The target is the bacterial iron-sulfur cluster assembly protein CyaY.

Target sequence: MREMVARDIMTKSESSEGEFNQAAGETLARIEQALEDAELDFETPADGIIEVEFDDGSKLIINRHGVAREIWVAARSGGFHFKPQSTGWVDTRSGEPLYDKLAALIAAQGGVMVRF

Starting binder sequence: MTELEKYKLEVYNALIRAIKYLKKEGDEEFEDFLQDMLKYFLKMKGTEEEQFIDLKQTAIMIDVIIELHKLKQ

Co-folded model of the target and the binder:
């Protein structure tokens, strides 16, 4: 109960601008840590952007989109949008969780397994 | 024109050119992604500093999307 309530509050309250910015920032920081742990090359060229570069020179972008209040991902296979839900960030089209999708995209594009 | 308005016009024009390019190339997935970016670009608001950040984010995303398209060839 306590864990579900805390997660629900965090994900539901992301409907406000300030709370979205906080939750998205925490998510991007967690992604950065996972990229560091996997020894992937990445940069943060601007606030709210993580740019991963793979050995073949291709890139993957994770972007906090403040106006849309979403996390956006661009990868070789396509572009994806994630909205906050009670269960976490989910793909607006497929409902797939952000971390699952991102791990799959990184594995497909870079051949590296990343755990979030 | 202010520096913000000048940069906003530059990024707007870059976004339009990228959308036209992707449409001509037949990359529907990335064209749609940039069309969504354009929709939210037109709703850009906030302080001057916040808008500069949003513009820089948009510019970077345009560049990466075009690079990703070209690498698919």
């Amino acid at each position: 109960m306590r864990e579900m309530v805390a997660r629900d509050i965090m994900t539901k309250s992301e409907s406000s601008e300030g709370e979205f910015n906080q939750a998205a920032g925490e998510t991007l920081a967690r992604i950065e840590q996972a990229l560091e742990d996997a020894e992937l090359d990445f940069e943060t060229p601007a606030d709210g952007i993580i740019e991963v570069e793979f050995d073949d020179g291709s890139k993957l972008i994770i972007n906090r989109h403040g106006v849309a209040r979403e996390i956006w991902v661009a990868a070789r296979s396509g572009g994806f949008h994630f909205k906050p839900q009670s269960t976490g960030w989910v793909d607006t089209r497929s409902g797939e969780p952000l971390y699952d999708k991102l791990a799959a995209l990184i594995a497909a594009q870079g051949g590296v397994m990343v755990r979030f | 024109m202010t520096e913000l308005e000048k940069y906003k016009l530059e990024v707007y024009n870059a976004l339009i050119r990228a959308i036209k390019y992707l449409k001509k190339e037949g990359d529907e997935e990335f064209e749609d992604f940039l069309q969504d970016m354009l929709k939210y670009f037109l709703k850009m608001k906030g302080t001057e500093e916040e808008q500069f950040i949003d513009l820089k984010q948009t510019a970077i995303m345009i560049d990466v999307i075009i690079e990703l398209h070209k690498l698919k060839q």

Every structure and change in binding described here is predicted rather than measured.

## Design 1: Y40W

Y40, on binder helix 2, rests against target H65, V67, A68 and W72. If Y40W is introduced, the predicted verdict for binding is impairment. Tryptophan keeps those partners, while binder L68 gains target R76 and binder E67 loses its salt bridge to target K59. The larger ring may shift how the binder sits.

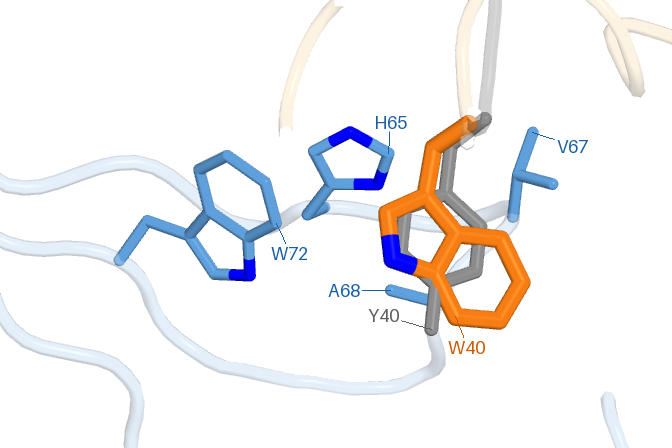
Y40W beside target H65, V67, A68 and W72, with the old side chain gray, the new one orange and target residues blue. Here and below, any dashes link polar atoms that lie close in one sampled model; some don't hold up in repeat predictions, and the text doesn't count them.

## Design 2: Q57I+L68Q

On helix 3, Q57 hydrogen-bonds to the target's D47 backbone and touches its I49, while L68 meets target A74 and A75. Under Q57I+L68Q, predicted affinity falls sharply. I57 instead touches target N63, and Q68 bonds to the backbone of target K59. Losing either the original hydrogen bond or the nonpolar packing could be responsible.

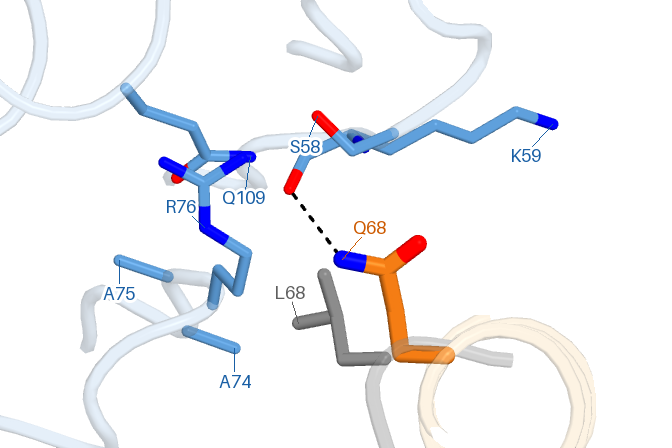
L68Q with target K59, A74 and A75.

## Design 3: Q57Y+V64Q

Q57 changes again, now with V64, which lies against target K59 and I61. As far as predicted binding goes, Q57Y+V64Q is highly detrimental. The binder cannot be placed reliably, so contacts offer no explanation.

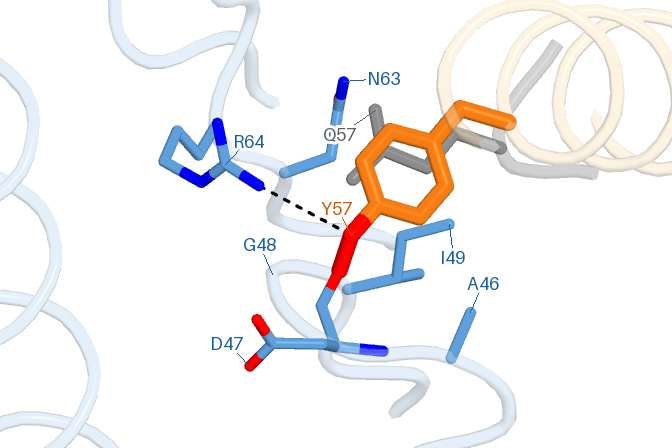
Q57Y near target D47, I49 and N63.

## Design 4: Y40I+K56V

These mutations replace the ring beside target H65 and a helix 3 lysine touching target A46. For Y40I+K56V, the modelled interface binds worse. I40 loses H65, V56 only grazes A46, and binder M61 loses target N63. Either shorter side chain may leave the interface less well filled.

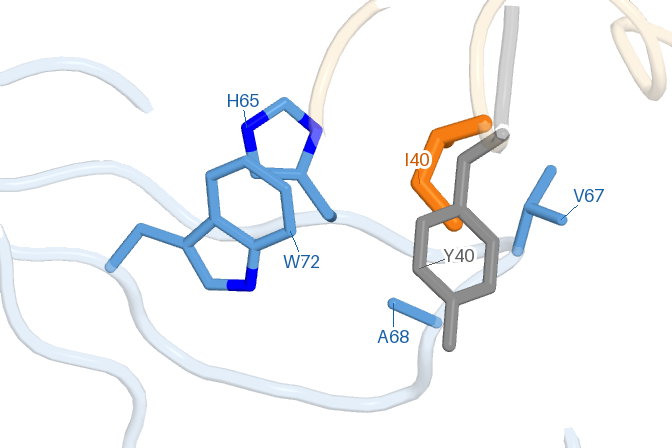
Y40I with target H65, V67, A68 and W72.

## Design 5: Y40L

Here the tyrosine against target H65, V67, A68 and W72 changes alone. Y40L is predicted to weaken binding greatly. Leucine retains all these partners but V67, suggesting that hydrophobicity alone cannot replace tyrosine's flat ring.

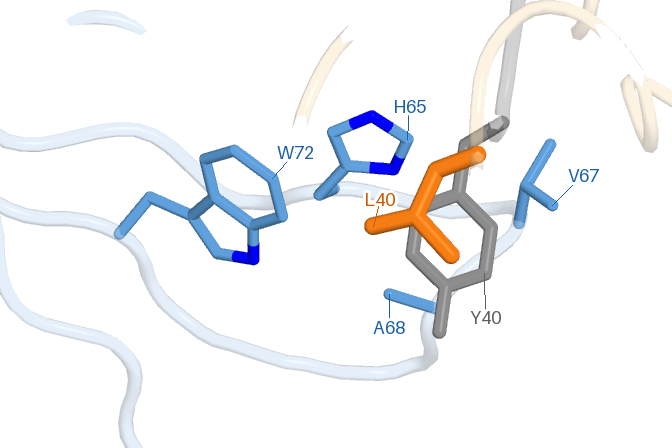
Y40L with target H65, V67, A68 and W72.

## Design 6: I53L+L55I

On helix 3, I53 just brushes target D47, and L55 has no lasting target contact. With I53L+L55I, binding is expected to improve, and this design replaces the start as the incumbent. L53 settles against D47, while I55 remains uninvolved. Altered branching may improve the fit, though neither mutation is tested alone. Binder L68 gains target R76 and binder E67 loses its salt bridge, but both also happen in design 1, with the opposite outcome.

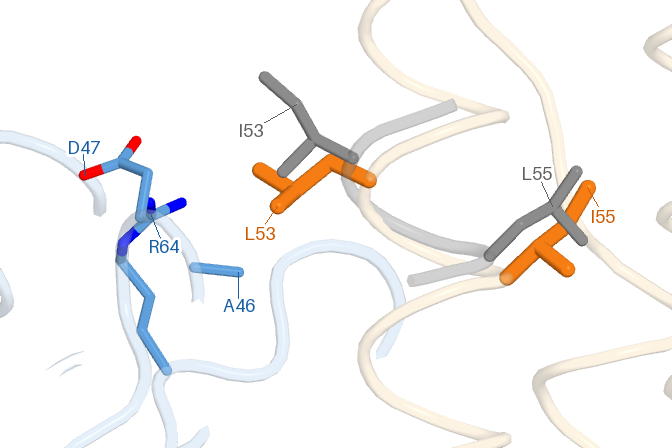
I53L+L55I with target A46, D47 and R64.

## Design 7: K72R

K72, at the end of helix 3, scarcely reaches target R76. If K72R is introduced, the computed verdict is improvement, and the mutation is kept. Arginine lies against R76 and hydrogen-bonds to the backbones of target R76 and S77. Its broad guanidinium group probably engages this loop better than lysine's single amine.

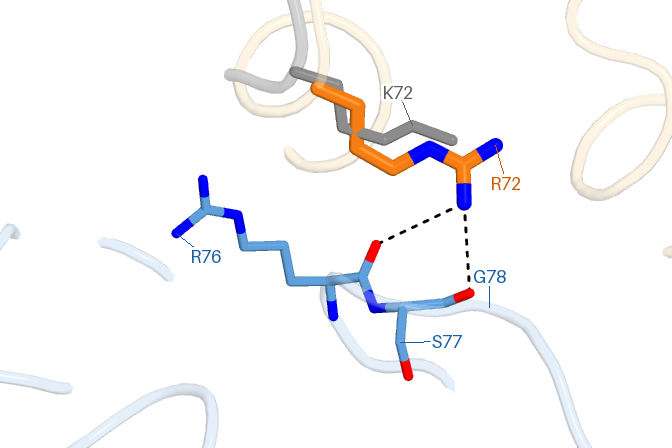
K72R beside target R76, S77 and G78.

## Design 8: D36N+Q57R

In the incumbent, D36 on helix 2 touches target W72 and hydrogen-bonds to target H81, while Q57 bonds to the target's D47 backbone. Under D36N+Q57R, predicted affinity moves downward. N36 loses the H81 bond. R57 keeps glutamine's contacts and adds a salt bridge to D47, but approaches target R64. That repulsion or the lost bond may outweigh the new charge pair.

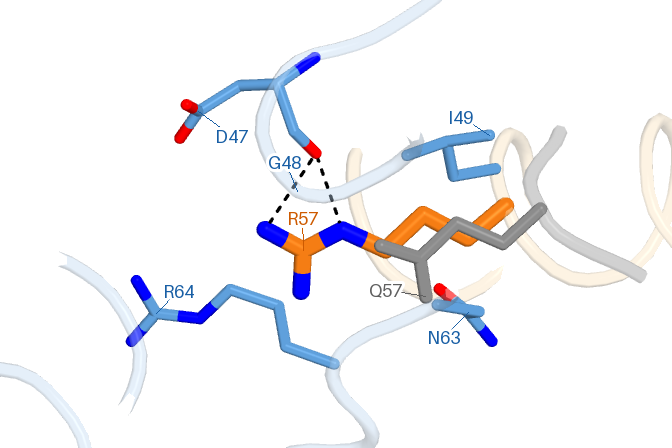
Q57R with target D47, I49 and R64.

## Design 9: L71Q

L71, late in helix 3, leans on target S58. For predicted binding, L71Q is detrimental. Glutamine still touches S58, so the contacts leave the loss unexplained, although a nonpolar surface may fit better here.

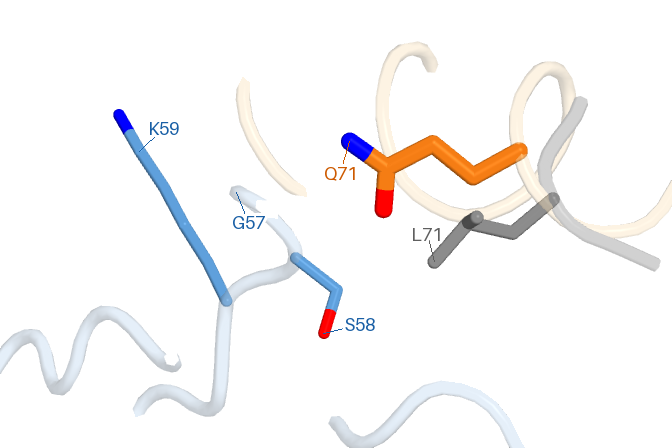
L71Q beside target G57, S58 and K59.

## Design 10: A14K+I65V

A14 on helix 1 makes no consistent target contact, and I65 on helix 3 grazes target A74. The A14K+I65V variant is predicted to bind better and becomes the incumbent. Its contacts are essentially unchanged, revealing neither the reason nor which mutation matters.

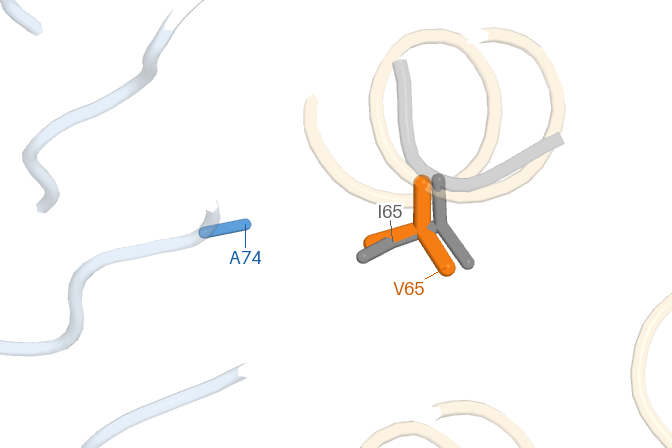
I65V near target A74.

## Design 11: E29D

On helix 2, E29 touches target G78, hydrogen-bonds to the target's G79 backbone and forms a salt bridge with its R93. E29D is predicted to leave binding about the same, so the incumbent stays. Aspartate loses G78 but keeps both polar interactions, which may suffice. Binder L71 meanwhile shifts from target S58 to R76.

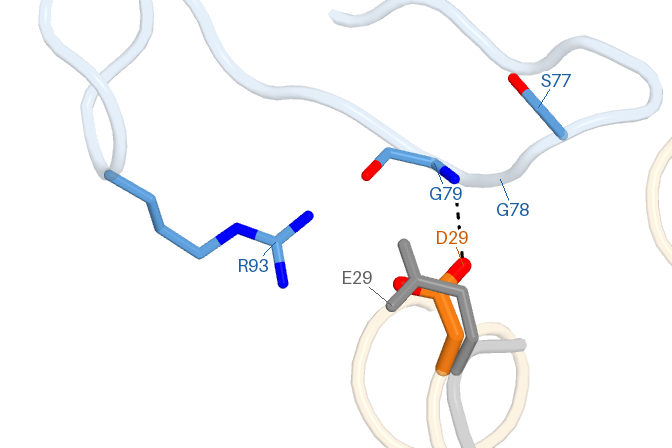
E29D with target G78, G79 and R93.

## Design 12: E29D+K43M

The glutamate facing target R93 is shortened again, and K43, which skims target V67 from helix 2, becomes methionine. With E29D+K43M, binding is expected to be essentially untouched, and neither mutation is kept. M43 remains marginal, while D29 holds only the G79 bond, suggesting that the R93 salt bridge is dispensable.

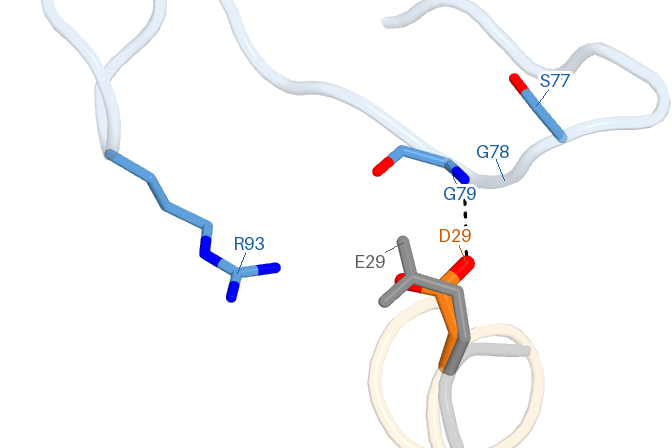
E29D near target S77, G78, G79 and R93.

## Design 13: Y40N+L68W

Y40 covers the target patch around W72, and L68 sits against target A74, A75 and R76. If Y40N+L68W is introduced, the predicted verdict is severe impairment. No trustworthy bound arrangement emerges. Removing the ring at 40 and crowding position 68 are both plausible causes.

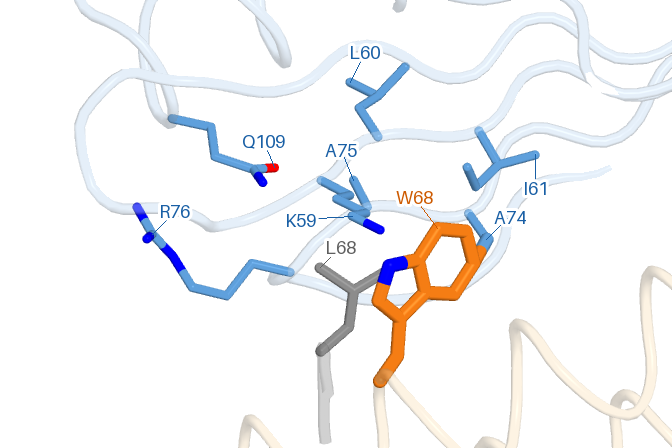
L68W among target K59, I61, A74, A75 and R76.

## Design 14: Y40L+V65I

This pair replaces the tyrosine beside target W72 and restores isoleucine where V65 brushes target A74. Under Y40L+V65I, computed affinity drops steeply. L40 reaches all of tyrosine's partners and I65 stays peripheral, but binder E29 loses its bond to target G79. Given design 5, Y40L is the likelier cause: touching the same residues need not mean fitting them equally well.

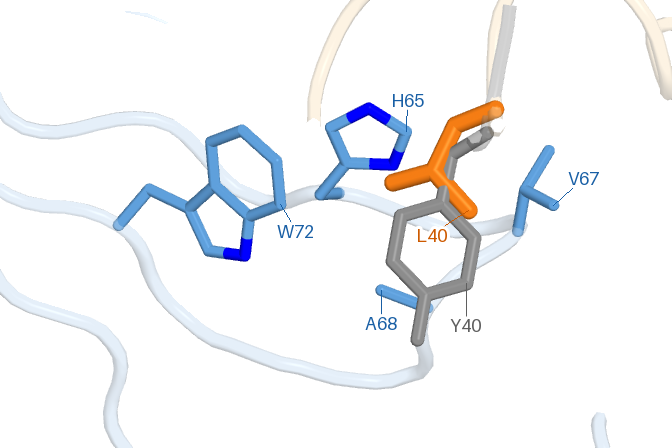
Y40L beside target H65, V67, A68 and W72.

## Design 15: E29D+R72Y

E29 engages target G78, G79 and R93, while R72 bonds to the target backbone at R76 and S77. As far as modelled binding goes, E29D+R72Y is strongly detrimental. D29 keeps only its salt bridge, and Y72 still touches R76 but bonds instead to target D56 and S58. Binder V64 and L68 lose target K59 and R76, respectively. Because E29D alone is roughly neutral, losing arginine's hold on the loop probably does the damage.

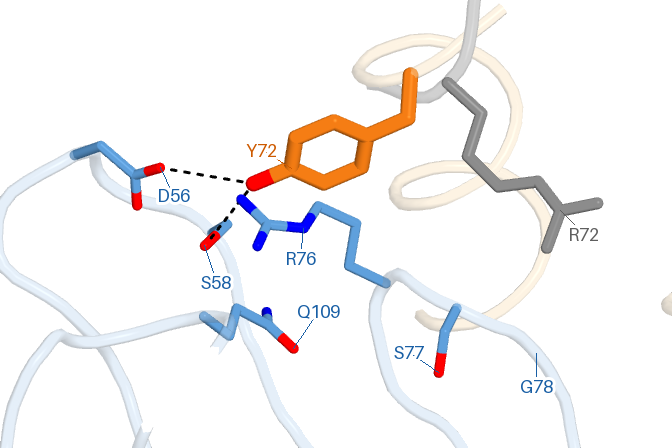
R72Y with target D56, S58, R76 and S77.

## Design 16: E49A

E49, on helix 3, has no stable contact with the target. For the E49A variant, the predicted interface binds much as before, and the incumbent stays. Alanine also finds no partner, consistent with a position outside the interface.

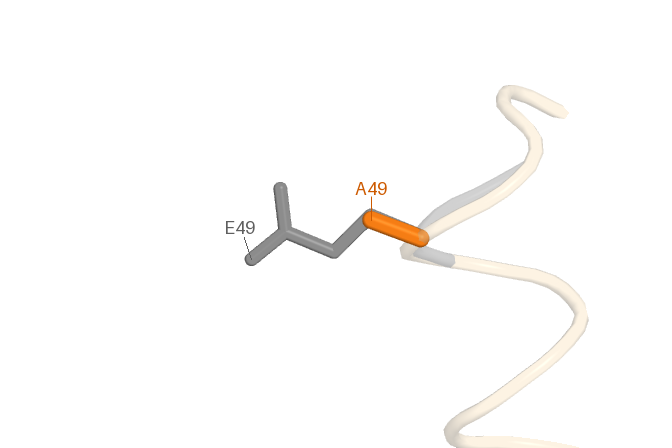
E49A, with no target residue close enough to be drawn.

## What the predictions favor

The best design is design 10, carrying A14K+I53L+L55I+I65V+K72R. It is predicted to bind far better than the start, with a confidently modelled interface.

Final binder sequence: MTELEKYKLEVYNKLIRAIKYLKKEGDEEFEDFLQDMLKYFLKMKGTEEEQFLDIKQTAIMIDVVIELHKLRQ

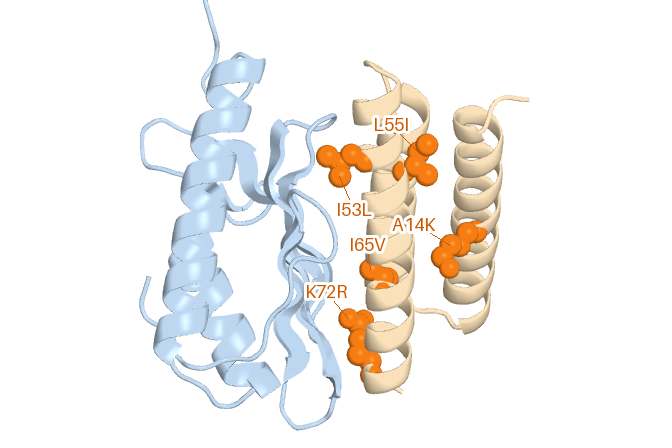
The final complex, with the target pale blue, the binder pale orange and side chains that differ from the start as orange spheres.

Binder helices 2 and 3 carry the interface. On helix 2, the predictions favor tyrosine at 40, against target H65, V67, A68 and W72, over larger or aliphatic replacements. Binder F33 and M37 also cover W72, though neither is varied. Position 29 accepts either acidic residue.

On helix 3, nonpolar I60, M61, V64, L68 and L71 lie across the target's strands. The predictions favor leucine over glutamine at 71 and arginine at 72 for bonding to the target's loop backbone. Evidence from paired mutations alone also supports binder L53, K56, Q57, V64 and L68, with glutamine holding the target's D47 backbone.

The changes to avoid are replacing Y40, putting polar residues on helix 3's packing face, and giving up the backbone hydrogen bonds at 57 and 72. A positive charge near target R64 also warrants caution, even when it adds a salt bridge.